# Mutating a minibinder against a Sulfurovum heat-shock protein

The target is a heat-shock protein from an unclassified Sulfurovum, or possibly one domain of it: MLTFEEEIHKALEVLNLPPLITKADIKRQYHHEAKKHHPDIGGDALKMEEISRAYKLLMSYIDNFRYTFNHEEINRVFPELGHNDKFKL

The starting design is a helical minibinder of 92 residues: SSLELEFTYAFFDFLDAVKAGDERGARRYLNRMLALLREVGLEEAARQIRRAALAVIRDPGSERLADALFDLAFNDKNGPPIADQIEEAASQ

The site is mostly helical. The target's Y30, H31, A34 and Y55 offer surface for packing, as does a patch where H37 and M48 meet the loop residues H38 and P39. Its charged residues include K23, K27, K35, K56, E49 and D63.

On binder helix 1, L5, Y9 and F12 pack against the target, while E4, D13 and D16 make polar contacts. Helix 4 sets F70 and F74 against the target's tyrosines and pairs D67 and D71 with its K27. From helix 5, D84 reaches target K56.

All structures and outcomes here are computed predictions; no binding has been measured. Each trial mutates the best design so far, called the parent, and is compared with it.

## Trial 1: D71Q

With D71Q on helix 4, the design ranks far worse than its parent. The aspartate forms a salt bridge with target K27, and glutamine is both longer and uncharged. Losing that attraction is a plausible cause, but the variant cannot be placed on the target with confidence, so its contacts are unknown. D71 stays.

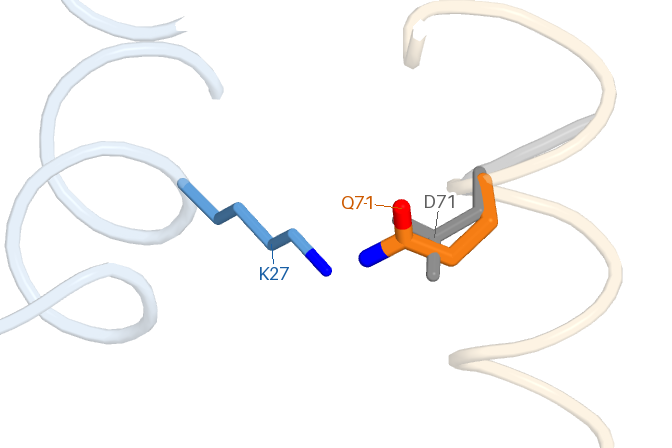
D71Q near target K27, overlaid on the parent's pose, with the old side chain gray, the new one orange and the target's residues blue. Dashes in these pictures mark polar contacts in a single prediction; only those that persist from model to model count as bonds in the text.

## Trial 2: D67G

D67G also scores far below the starting design and is dropped. One helical turn from D71, this aspartate pairs with the same target lysine, K27. Glycine removes the carboxylate and tends to loosen helices. Either effect could matter, and there is no reliable model of the complex to help separate them.

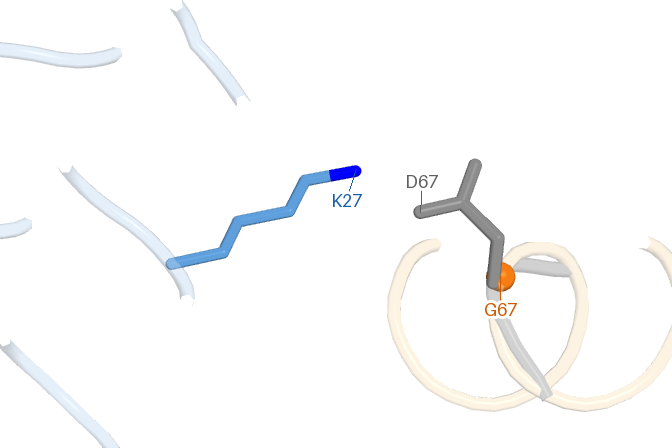
D67G overlaid on the parent's pose beside target K27.

## Trial 3: Y9F

Y9F on helix 1 ranks better and gives the new parent. The tyrosine lies against target H38, P39 and M48 and hydrogen-bonds to the backbone of H37. Phenylalanine gives up that bond, keeps the packing and now rests against H37 as well. The patch appears to value the ring more than the hydroxyl, perhaps because the hydrogen bond does not repay the cost of taking a polar group out of water.

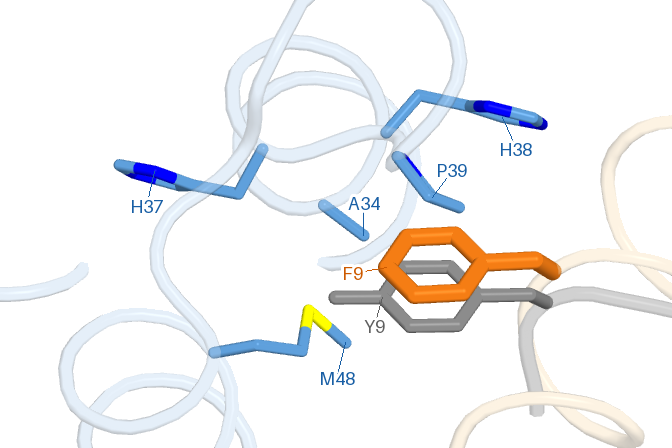
Y9F among target A34, H37, H38, P39 and M48.

## Trial 4: F12W and D71N

Together, F12W and D71N are predicted to destabilize the complex greatly, and neither is kept. In the parent, F12 sits against target Y30, H31 and A34; the variant finds no convincing placement. Tryptophan may be too large for that space, while asparagine removes a charge that pairs with target K27 in the starting design. The loss cannot be assigned to either mutation alone.

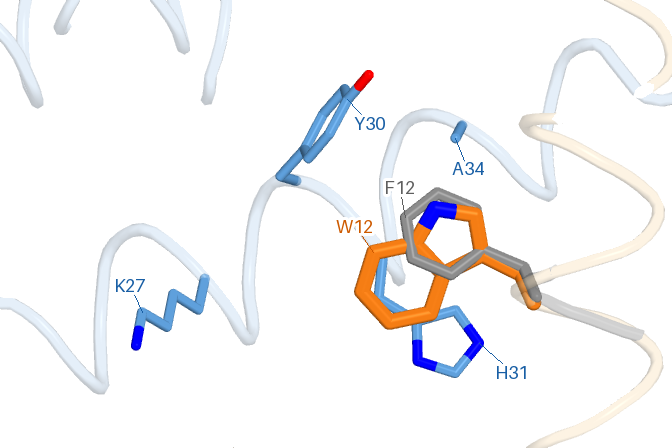
F12W overlaid on the parent's pose, with target K27, Y30, H31 and A34.

## Trial 5: F9L and F12Y

The variant carrying F9L and F12Y ranks far worse, leaving the parent in place. Leucine takes away the flat ring that meets target H37, H38, P39 and M48, and tyrosine adds a hydroxyl near target Y30, H31 and A34. Either change might spoil the fit of helix 1, but the modelled arrangement is too uncertain to show how.

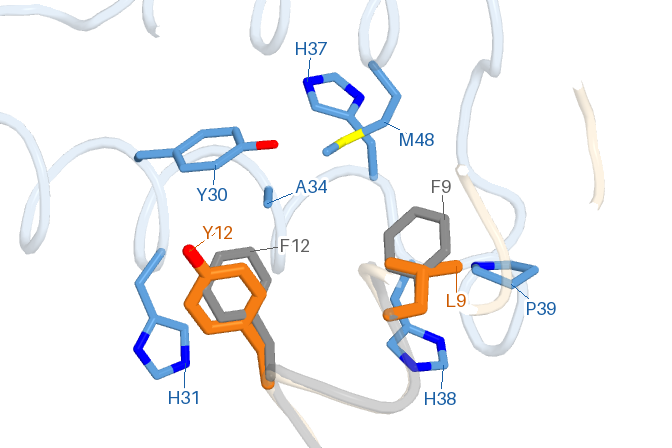
F9L and F12Y overlaid on the parent's pose, with target Y30, H31, A34, H37, H38, P39 and M48.

## Trial 6: F70W and E87R

Combining F70W with E87R yields a design that scores above the parent, and both mutations carry forward. The parent's F70 packs against target K27 and Y55. Tryptophan also covers Y30 and hydrogen-bonds to Y55, which a phenyl ring cannot do. Binder N75 gains a hydrogen bond to the same tyrosine.

On helix 5, E87 has no lasting contact, whereas R87 comes near the similarly charged target K56. The contacts suggest that the tryptophan supplies the benefit, although neither mutation is tested alone.

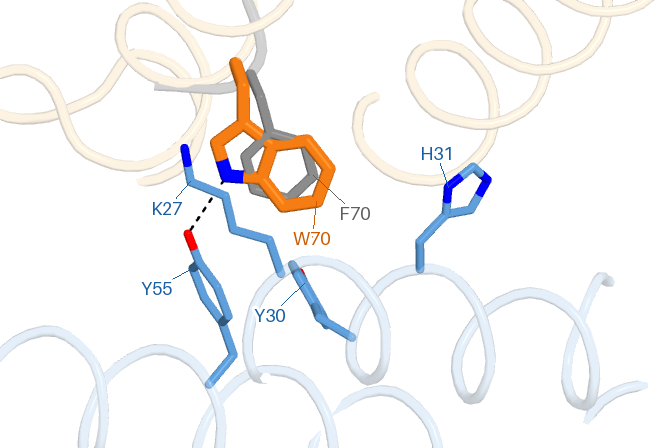
F70W with target K27, Y30, H31 and Y55.

## Trial 7: K77D

The charge reversal K77D leaves the ranking about where it was and is not adopted. This binder loop lysine pairs with target D63 in the starting design but has no consistent partner in the current parent. Aspartate puts a negative charge near D63 at little apparent cost, possibly because a loop can adjust and water can screen the repulsion.

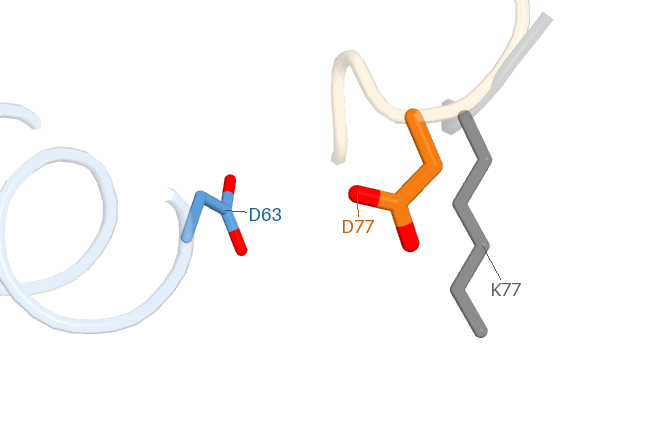
K77D near target D63.

## Trial 8: T8Y and W70T

T8Y with W70T scores far below the parent, and both are discarded. Threonine at 70 is too small to reproduce the indole's coverage of target K27, Y30 and Y55. At position 8, where threonine only grazes target Y30 and M48, a tyrosine could crowd the interface. With paired mutations and no dependable pose, both explanations remain open.

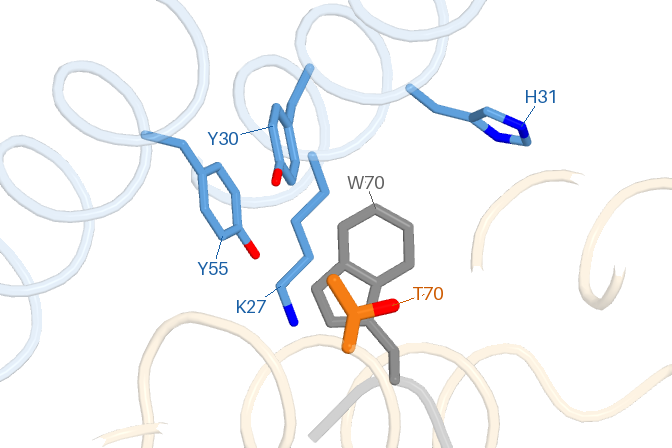
W70T overlaid on the parent's pose, with target K27, Y30, H31 and Y55.

## Trial 9: F74M

F74M ranks about level with the parent, which keeps its phenylalanine. The ring on helix 4 touches target Y30 and Y55, while methionine touches only Y55. A flexible hydrophobic chain seems an adequate substitute, perhaps because binder F12 and W70 already cover Y30.

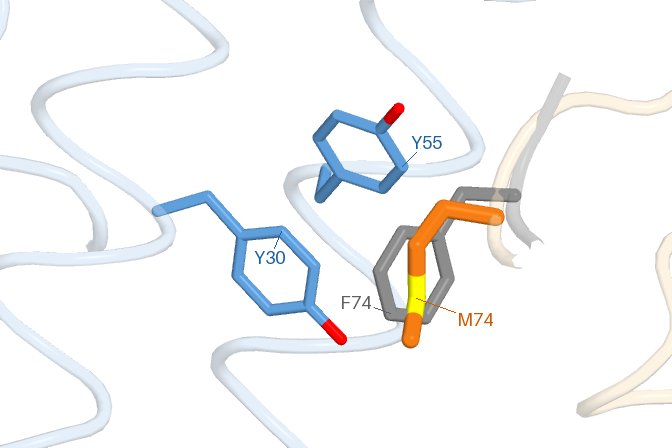
F74M against target Y30 and Y55.

## Trial 10: R47E

R47E makes no appreciable difference to the ranking and is not retained. The position lies on binder helix 3, and neither arginine nor glutamate makes a persistent contact with the target. That probably explains why even a reversal of charge is tolerated.

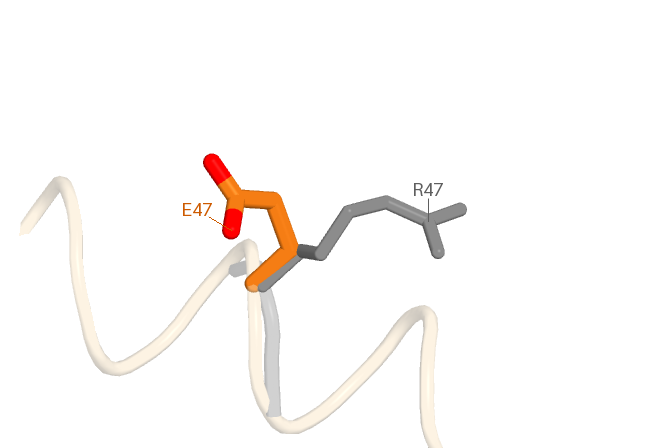
R47E, with no target residue close enough to draw.

## Trial 11: F74Y

F74Y is predicted to destabilize the complex, so F74 remains. Tyrosine keeps the contact with target Y55 and loses the one with Y30. Methionine loses that same contact without penalty, so the contacts alone do not explain the result. The added hydroxyl may be awkward to accommodate on a rigid ring in a place suited to nonpolar groups.

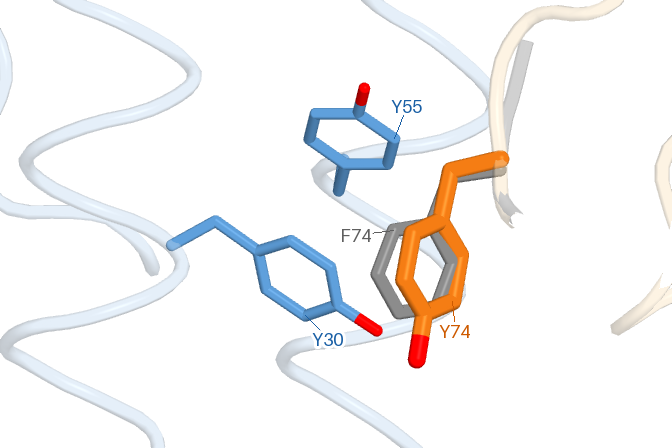
F74Y against target Y30 and Y55.

## Trial 12: L15D

The L15D variant ranks worse and is set aside. Leucine and aspartate alike only brush target H31, but the neighbouring binder residue D16 loses its packing against target K35. Another carboxylate beside D13 and D16 may disturb this stretch of helix 1. A residue with little direct contact can evidently still matter.

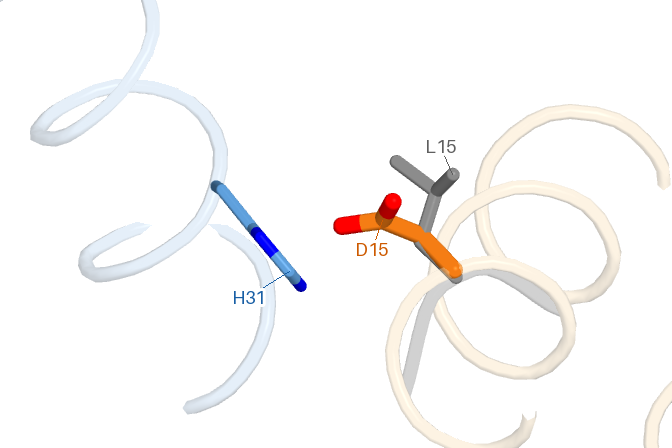
L15D beside target H31.

## Trial 13: L5Q

L5Q is predicted to stabilize the complex, and this variant becomes the parent. Near the start of helix 1, leucine packs against target M48 and E49. Glutamine keeps the M48 contact and uses its amide to hydrogen-bond to the backbone of target A45.

Elsewhere, binder T8 now packs against M48, and binder R87 forms a salt bridge with E49. A side chain with a nonpolar stem and a polar tip seems to suit this mixed surface, though some of the gain may come from those indirect changes.

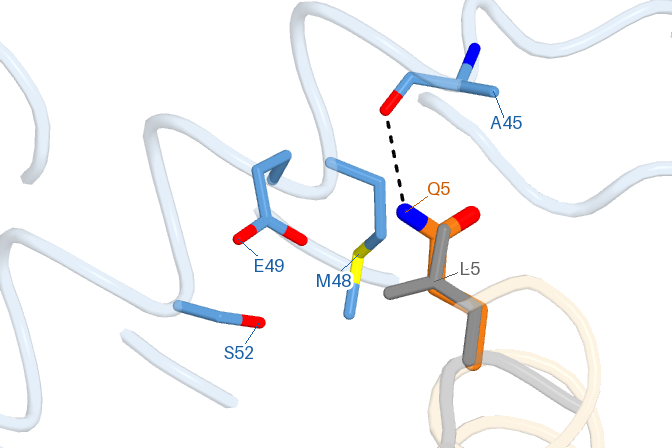
L5Q with target A45, M48, E49 and S52.

## Trial 14: F74M

Repeated in the parent containing Q5, F74M again scores about the same and is not taken up. As before, methionine holds on to target Y55 and gives up Y30. Seeing this in both backgrounds strengthens the inference that position 74 does not need an aromatic ring.

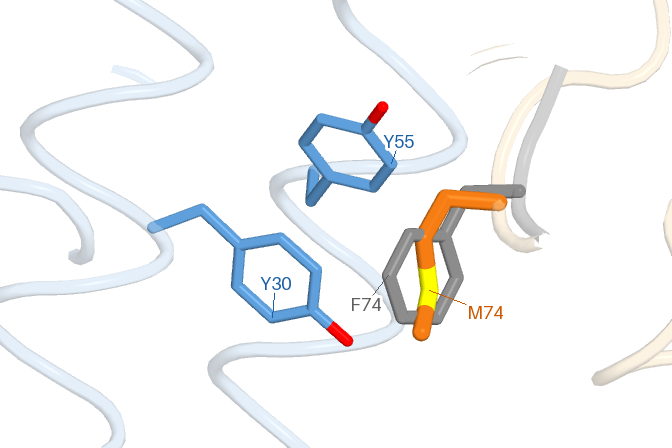
F74M with target Y30 and Y55.

## Trial 15: F9I

F9I ranks far worse than the parent and is rejected. Isoleucine still meets target H38, P39 and M48 but no longer reaches H37, and the salt bridge between binder R87 and target E49 disappears. Hydrophobicity alone appears insufficient here: a short, branched side chain probably cannot match the reach and flat face of phenylalanine.

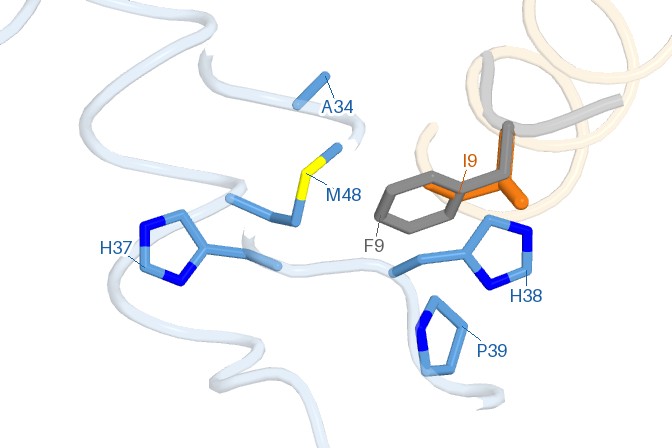
F9I among target A34, H37, H38, P39 and M48.

## Trial 16: F9V and D71N

A large destabilization is predicted for F9V with D71N, so the parent stands. The variant has no trustworthy pose. Valine is smaller still than isoleucine and would be expected to cover less of the patch around target H37 and M48. Since D71 makes no sustained contact in this parent, position 9 is the likelier cause, but the trial does not isolate it.

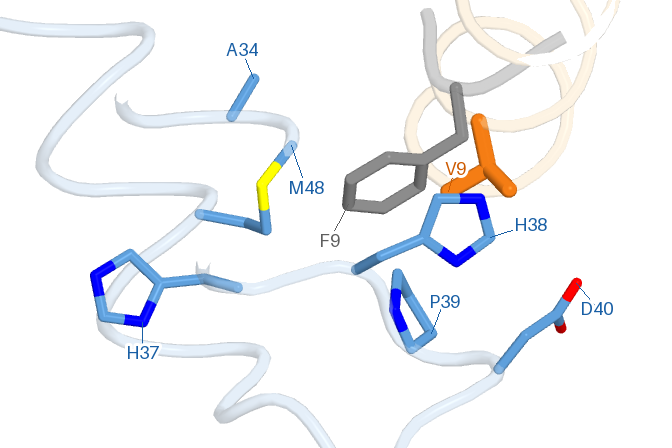
F9V overlaid on the parent's pose, with target A34, H37, H38, P39, D40 and M48.

## Trial 17: F9Q

On its own, F9Q scores far below the parent, and F9 is retained. A flexible polar amide replaces the ring that lies against target H37, H38, P39 and M48, and the prediction no longer settles on a clear binding mode. Glutamine suits position 5 but presumably offers too little nonpolar surface one turn farther along the helix.

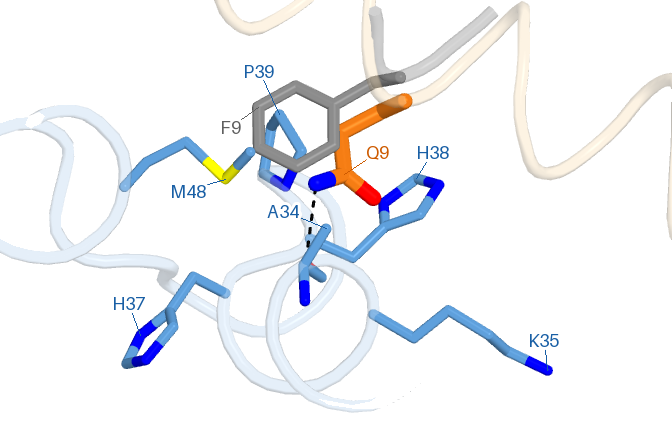
F9Q overlaid on the parent's pose, with target A34, K35, H37, H38, P39 and M48.

## Trial 18: R87V

With R87V the ranking is essentially unchanged, and the parent is kept. Arginine forms a salt bridge with target E49 but also lies near the positive charge of target K56. Valine engages neither, and the salt bridge from binder E4 to K56 is lost too. Lost attraction and relieved repulsion may roughly cancel, or these charge pairs may simply contribute little.

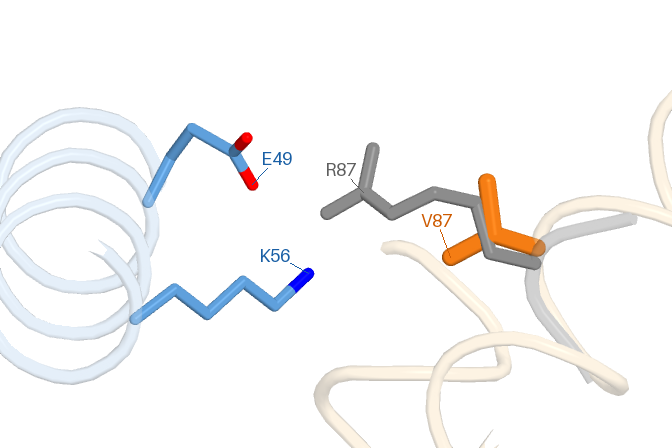
R87V near target E49 and K56.

## The final design

The best design is the one from trial 13. It carries L5Q, Y9F, F70W and E87R, ranks far better than the starting design, and has a confidently predicted interface.

Its sequence is: SSLEQEFTFAFFDFLDAVKAGDERGARRYLNRMLALLREVGLEEAARQIRRAALAVIRDPGSERLADALWDLAFNDKNGPPIADQIREAASQ

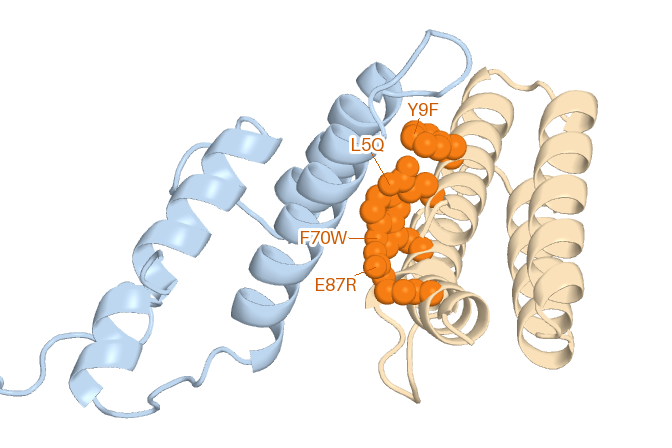
The whole final complex, with the target pale blue, the binder pale orange and the side chains that differ from the start as orange spheres.

## What this target wants from a binder

The predictions favor an aromatic core presented by binder helices 1 and 4. The clearest preference is for phenylalanine at position 9, against target H37, H38, P39 and M48. Tyrosine ranks below it, and isoleucine and glutamine far below. F12 against target Y30, H31 and A34, and W70 against target K27, Y30 and Y55, are also favored, although the evidence for each comes from paired mutations. Position 74 accepts nonpolar phenylalanine or methionine.

Around that core, the predictions favor glutamine at binder position 5, reaching the backbone of target A45, and aspartates at 67 and 71 near target K27. Only D67 keeps its salt bridge in the final model, yet every variant that replaces D71 ranks far worse. Binder D13, D16 and N75 add modelled hydrogen bonds, and E4 and D84 pair with target K56, but none of these is tested directly. Binder positions 47, 77 and 87 tolerate the substitutions tried.

On this computed evidence, the changes to avoid are removing the ring at 9, removing the charge at 67 or 71, adding a hydroxyl at 74 and placing an aspartate at 15.